# Shaping a helical minibinder against MntR

A tyrosine on a loop, with an arginine right beside it, marked our site on the transcriptional regulator MntR. Nearby lay a hydrophobic patch and a cluster of positive charges, and facing them was a 69-residue minibinder.

The target: MTQSLEDYIEAIYILSRETGYTRVKGIAEKLHVSRPSVIQALKHLSENGFITQERYGYIHLTETGKQTATQVLKRHQTLTQFLITLGVSPEVAEKDACRIEHVVSQETMNTIEKFLHSQTKPKKRK

The starting binder: MTEEQREQMREDAEHMARLARANGLAPRFERAMEALRRSGLSETDLRWGLLGIVDGLYSAIEENARRRQ

Co-folded model of the target and the binder:
Amino acid sequence: MTQSLEDYIEAIYILSRETGYTRVKGIAEKLHVSRPSVIQALKHLSENGFITQERYGYIHLTETGKQTATQVLKRHQTLTQFLITLGVSPEVAEKDACRIEHVVSQETMNTIEKFLHSQTKPKKRK
Amino acid sequence: MTEEQREQMREDAEHMARLARANGLAPRFERAMEALRRSGLSETDLRWGLLGIVDGLYSAIEENARRRQ
């Protein structure tokens, strides 16, 4: 899956979290891309089983799409936590994680996860 | 494309045509639908073209509402 398609899946997941669906306009605004570009991406995502087109122009993630979105979001959260652990402020860490999550290899992500696991404070009992 | 998908697309287009008429946008909507029909697109690609037309109709309704005020 290309970097830009991961951005689309993540955007659809975030936008549809409250209502269960989203629209082309919302996706285009969130990603700062043209509406034709969104439709082309949605066609590709549908062909690969990540989304379905609902009635009246609404877009819905499939179960596979939700699983993929969760994995992309987990990578984002891991990178954000890593940057915070290094001393970056939460606001800056969130922004920087978005910028780098798509260019970091899986080997690097795995290593970061191992590092965070070794640095994780014992679970708070609450 | 399944028969269920085909029926849904037709029903959605009919619904959108009614919405366009109610908002004074019937000529614009019908021109877009005619262009889609003449496009030569596959049945599946027509479905995605319809999505674009529906999205454009919603935007036009929102824009016209602002202008009427």
């Amino acid at each position: 899956m290309t970097q830009s398609l991961e951005d689309y899946i993540e955007a659809i997941y975030i936008l549809s979290r409250e209502t269960g669906y989203t629209r082309v306009k919302g996706i285009a605004e969130k990603l700062h891309v043209s509406r034709p570009s969104v439709i082309q991406a949605l066609k590709h995502l549908s062909e690969n089983g990540f989304i379905t087109q609902e009635r009246y122009g609404y877009i819905h993630l499939t179960e596979t799409g939700k699983q993929t979105a969760t994995q992309v979001l987990k990578r984002h959260q891991t990178l954000t936590q890593f940057l915070i652990t290094l001393g970056v402020s939460p606001e800056v860490a969130e922004k920087d994680a978005c910028r780098i999550e798509h260019v970091v290899s899986q080997e690097t992500m795995n290593t970061i996860e191992k590092f965070l696991h070794s640095q994780t404070k014992p679970k708070k009992r609450k | 494309m399944t028969e269920e998908q085909r029926e849904q697309m037709r029903e959605d287009a009919e619904h959108m045509a009614r919405l366009a008429r109610a908002n004074g946008l019937a000529p614009r909507f019908e021109r877009a639908m005619e262009a889609l029909r003449r496009s030569g697109l596959s049945e599946t690609d027509l479905r995605w073209g319809l999505l674009g037309i529906v999205d454009g109709l919603y935007s036009a309704i929102e824009e016209n509402a602002r202008r009427r005020q």

Every structure and every change in binding here came from a computer prediction, with nothing measured at the bench.

At the start, the binder's first helix met that tyrosine, Y56, and its neighbor R55. The third helix laid W48 and L51 against the target around V24, L42 and Q53, and turned D55 and E62 toward the target's R23, K25 and R35. Each trial made substitutions in the best design so far, which we'll call the template.

## E11Y and D12P

Per the model, E11Y with D12P in helix 1 probably lowered affinity sharply. Both acids had formed salt bridges with target R55, and without them the binder could not be placed reliably. Proline may also have disrupted the helix, though the two substitutions were not separated.

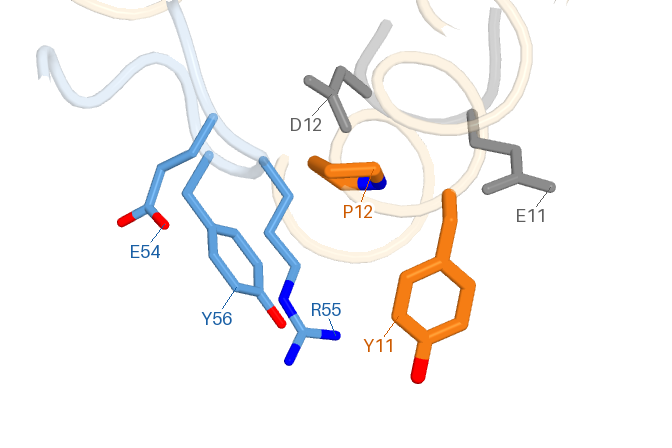
D12P and E11Y beside target E54, R55 and Y56, with old side chains in gray, new ones in orange and target residues in blue. Only one of the repeated predictions is pictured each time, with dashes for its possible hydrogen bonds; the description keeps to bonds found in a majority of the models.

## D55N and Y58E

The predicted outcome of D55N with Y58E, in helix 3, was a greatly destabilized complex. Binder D55 had bridged to target R23 and R35, while binder Y58 had rested on R23 and hydrogen-bonded to the backbone of target Y56. No dependable arrangement emerged, and either loss could have contributed.

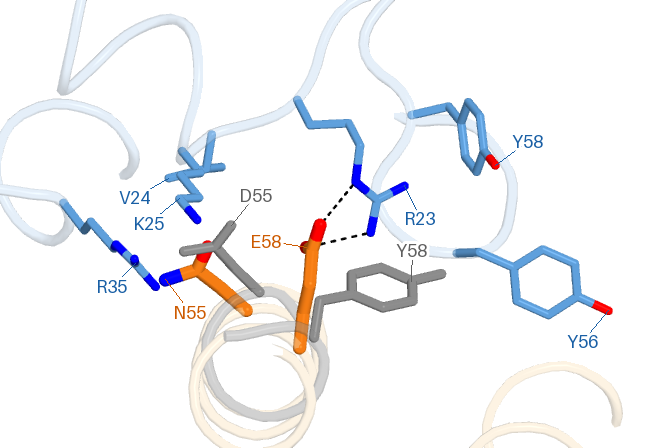
D55N and Y58E with target R23, V24, K25, R35 and Y56.

## E62Q

Following E62Q in helix 3, the target was expected to be bound less well than by the template. A salt bridge to target K25 became a hydrogen bond, and binder Y58 lost its bond to the target backbone. Apparently the charge mattered beside this lysine.

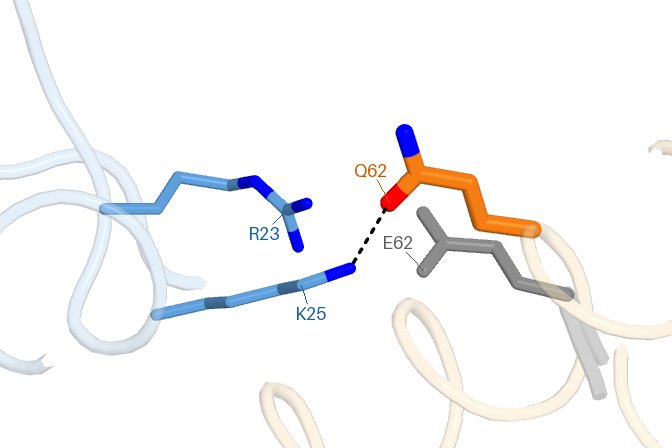
E62Q near target R23 and K25.

## S59I

With S59I in helix 3, computed binding came out stronger than the template's. Serine had hydrogen-bonded to target R35. Isoleucine instead lay against target K25 and R35, and R35 found a new hydrogen bond on the backbone of binder G52. Lysine and arginine have long hydrocarbon stems, which plausibly suited a nonpolar neighbor. This design became the template.

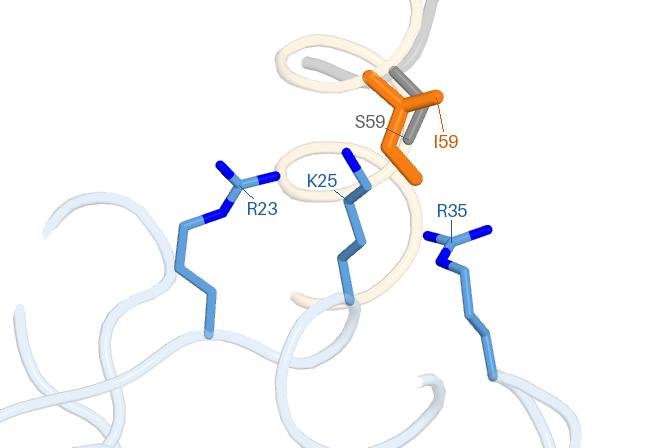
S59I beside target R23, K25 and R35.

## Q8Y and L51I

Introducing Q8Y in helix 1 and L51I in helix 3 brought a decline in predicted binding. Tyrosine touched target R55, as glutamine had. Leucine, however, had reached target V24, Q53, G57 and I59, and isoleucine kept only Q53. Branching nearer the backbone probably fitted this patch poorly, although Q8Y may have shared the blame.

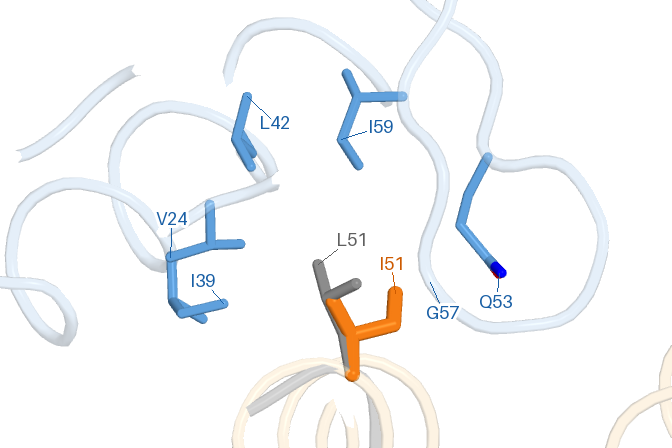
L51I among target V24, I39, L42, Q53, G57 and I59.

## D55N

The binder was next altered by D55N alone, and its modelled grip loosened drastically. Aspartate had paired with target R23 and R35 and accepted a hydrogen bond from the backbone of target K25. Asparagine is nearly the same size but neutral, and it yielded no trustworthy complex, which pointed to the charge.

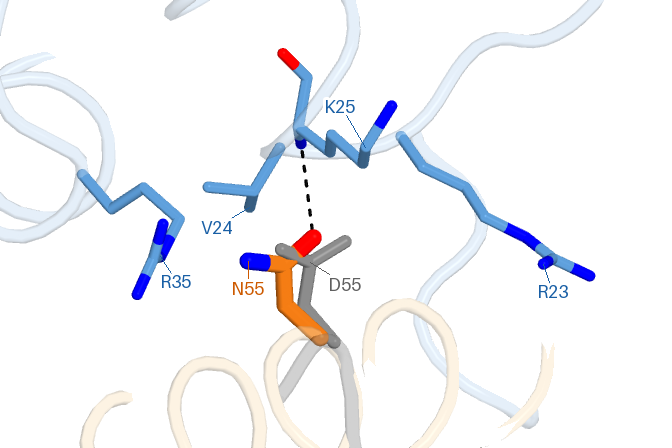
D55N amid target R23, V24, K25 and R35.

## R47S and D55V

According to the model, R47S with D55V, both in helix 3, probably cut affinity severely. Binder R47 had only grazed target Q53, whereas valine removed the acid between two target arginines. The binder's position became uncertain. Given D55N, losing that acid was likely explanation enough.

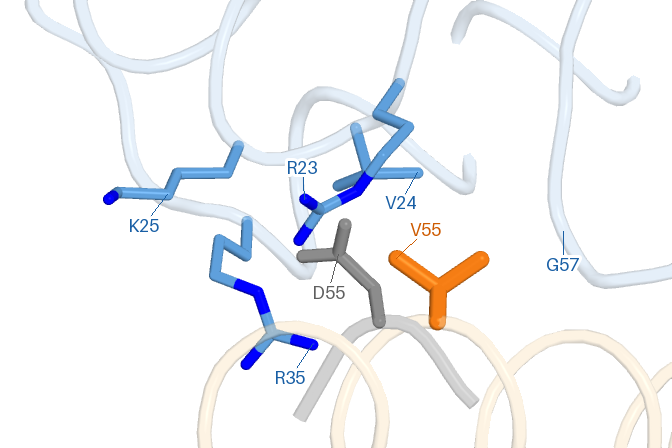
D55V laid onto the earlier design's pose, with target R23, V24, K25 and R35.

## L46K

As for L46K in helix 3, it left the predicted complex about as stable as before. Neither side chain kept steady contact with the target, and a few contacts gained elsewhere made no evident difference. The template kept its leucine.

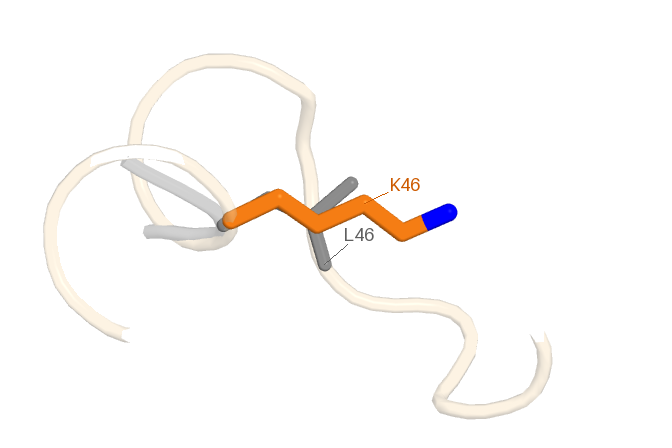
L46K, with no target residue close enough to draw.

## E11I and I59W

After E11I in helix 1 and I59W in helix 3, the target was predicted to be held less well than by the template. Binder position 11 made only glancing contact either way. Tryptophan kept target R35 but lost K25, and binder G52's hydrogen bond and binder D12's salt bridge disappeared too. The ring may have been too bulky, but it was never tried alone.

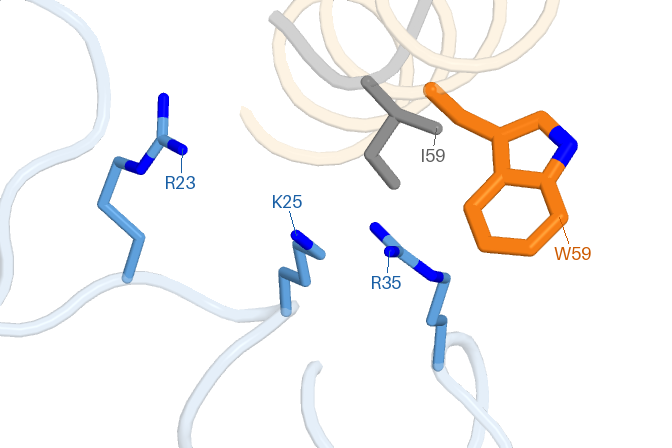
I59W beside target R23, K25 and R35.

## D55E

With D55E, modelled binding came out far weaker than the template's. Notice that the charge survived. Glutamate still paired with target R23 and bonded to the backbone of target K25, but target R35 lost both its salt bridge and its bond to binder G52. One extra methylene seemingly spoiled the geometry needed to serve both arginines.

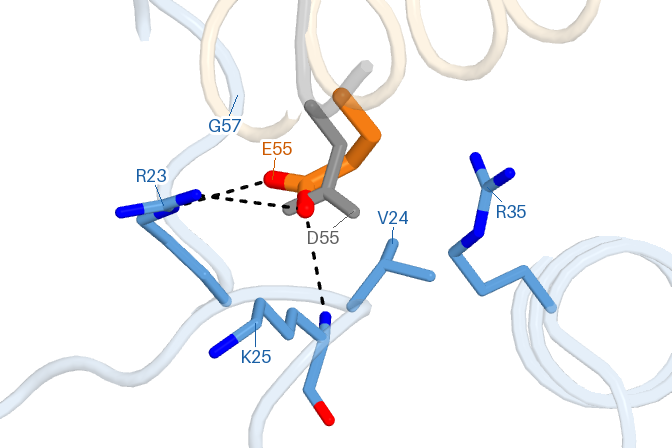
D55E amid target R23, V24, K25 and R35.

## H15Y

Introducing H15Y in helix 1 gave no real shift in predicted binding. Both rings rested against target Y56, suggesting that either could do the job. Histidine stayed in the template.

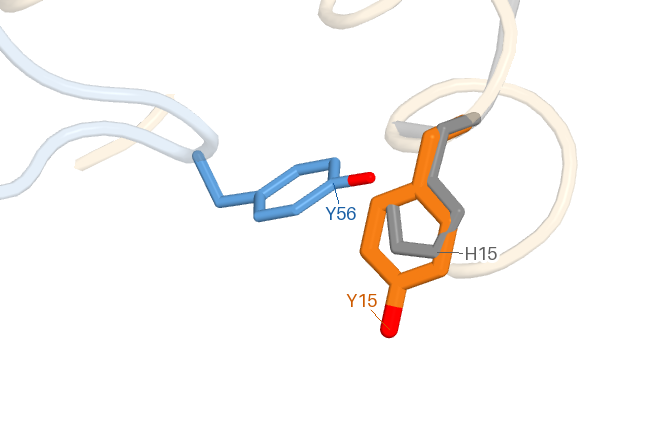
H15Y next to target Y56.

## V54N and E62A

Helix 3 was altered by V54N and E62A, and the binder's computed grip was greatly loosened. Binder E62 had by now been bridging to both target R23 and K25, while binder V54 had just brushed target Y56 and G57. The variant had no reliable placement. Losing the acid fitted the lesson of E62Q, and asparagine, a poor helix former, may have added to the cost.

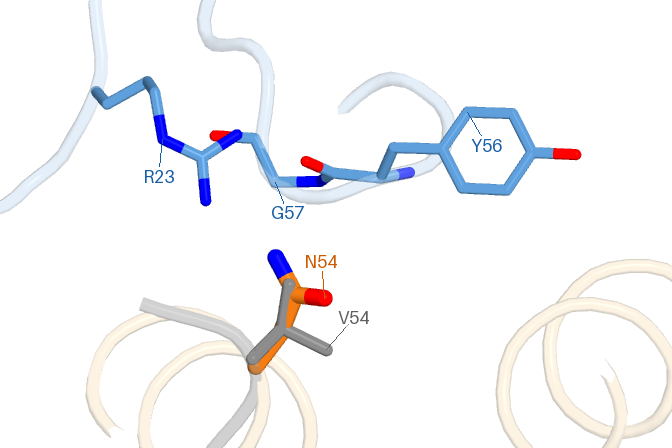
V54N near target R23, Y56 and G57.

## D12G

By the model's account, D12G in helix 1 probably lowered affinity. Aspartate had lain against target R55 and Y56, with a salt bridge to the arginine. Glycine scarcely reached Y56, and binder Q8 lost touch with R55 as well. Less contact and a more flexible helix were both plausible causes.

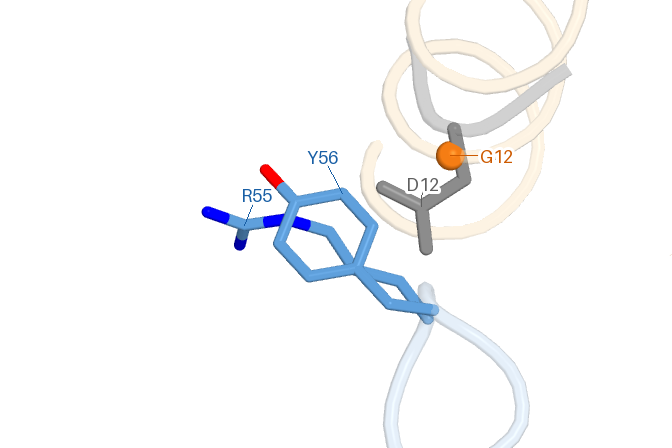
D12G beside target R55 and Y56.

## M16D

The computed outcome of M16D, also in helix 1, was a strongly destabilized complex. Methionine had nestled against target Y56, which aspartate hardly met. Binder Y58 also lost its hydrogen bond to that tyrosine's backbone, and binder E62 its bridge to target R23. A charge in a nonpolar spot may have unsettled both helices.

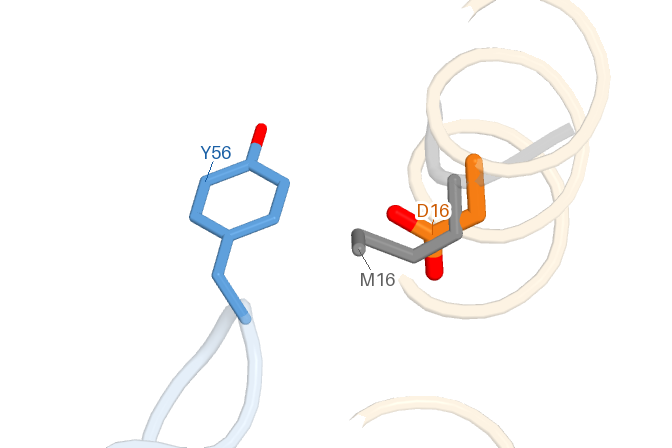
M16D next to target Y56.

## E11D and D12T

Following E11D and D12T in helix 1, the target was expected to be bound better than by the template. Look at how the jobs were redistributed. Binder E11 had been barely in reach of target R55, but D11 lay against it and took over the salt bridge from position 12. Binder T12 touched target Y56 and hydrogen-bonded to its backbone, and binder R47 engaged target Q53.

Binder M16 lost its packing with Y56, hinting that M16D had suffered from more than that missing contact. Neither substitution could be credited alone, and both passed into the new template.

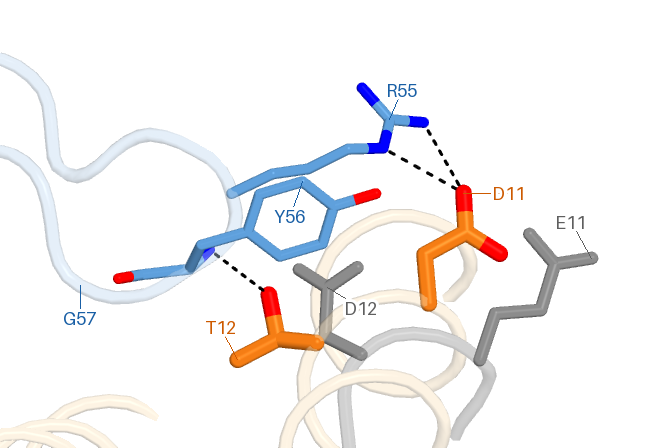
D12T and E11D with target R55, Y56 and G57.

## R21E

With R21E in helix 1, predicted binding came out about equal to the template's. Neither residue had a lasting target contact, presumably why reversing the charge mattered so little. It was not carried forward.

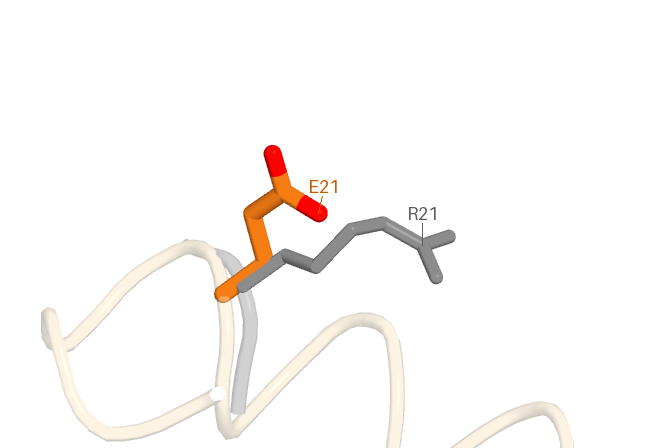
R21E, with no target residue near enough to show.

## D11T and G40D

Introducing D11T in helix 1 and G40D in a loop produced a steep decline in modelled binding. Threonine could not keep the salt bridge to target R55, and no convincing complex formed. Binder G40 had made no steady target contact, but loops often rely on glycine's flexibility, so either substitution might have been responsible.

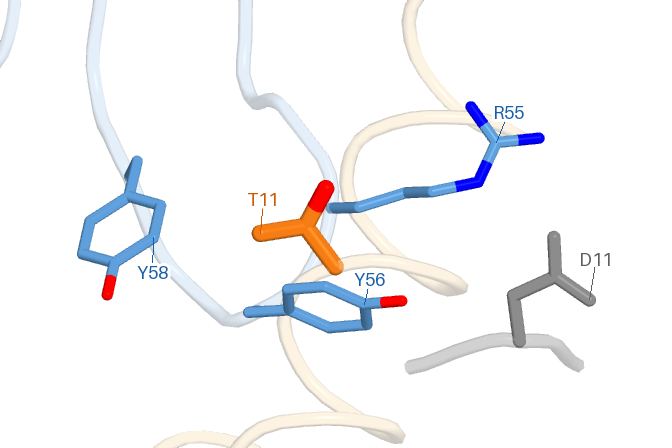
D11T laid onto the earlier design's pose, with target R55, Y56 and Y58.

## R21E and L50F

The binder was altered by R21E in helix 1 and L50F in helix 3, and its predicted grip stayed much as it was. Neither position consistently touched the target, before or after. The template was retained.

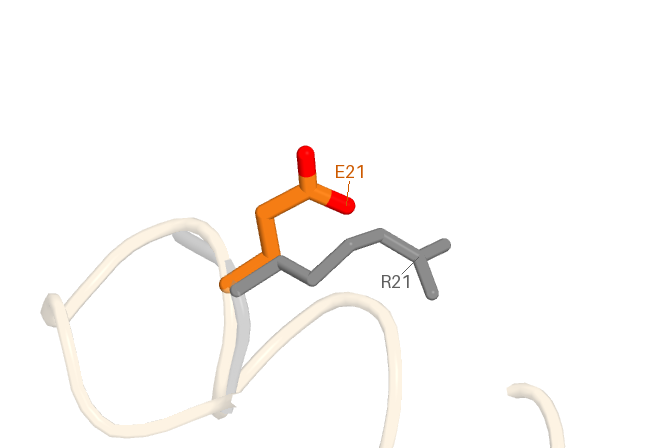
R21E from this pair, with no target residue within drawing range.

## S59I, E11D and D12T together

The best design came from trial 15. It carried S59I, E11D and D12T, and was predicted to bind far better than the starting binder.

Its sequence: MTEEQREQMRDTAEHMARLARANGLAPRFERAMEALRRSGLSETDLRWGLLGIVDGLYIAIEENARRRQ

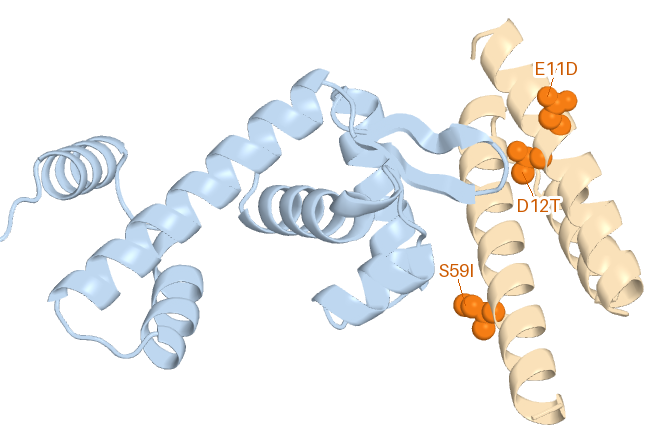
The whole final complex, with the target pale blue, the binder pale orange and the side chains changed by E11D, D12T and S59I as orange spheres.

So what did this target want? Above all, the predictions favored aspartate at binder position 55, between target R23 and R35, where even asparagine and glutamate fared badly. Around it, they favored glutamate at binder position 62 for target R23 and K25, and isoleucine at binder position 59 against target K25 and R35. Binder L51 appeared to suit the hydrophobic patch. Binder W48 packed broadly beside it and binder D45 paired with target K43, though neither was varied.

At the target's R55 and Y56, the predictions favored aspartate at binder position 11 together with threonine at 12, accepted either ring tried at 15, and preferred methionine to aspartate at 16. They argued against glycine at 12 and against neutralizing the acids that faced the positive cluster. Less certainly, because these came in pairs, they disfavored proline at binder position 12, isoleucine at 51, glutamate at 58 and tryptophan at 59. Substitutions at binder positions 21, 46 and 50, outside the interface, offered no predicted gain.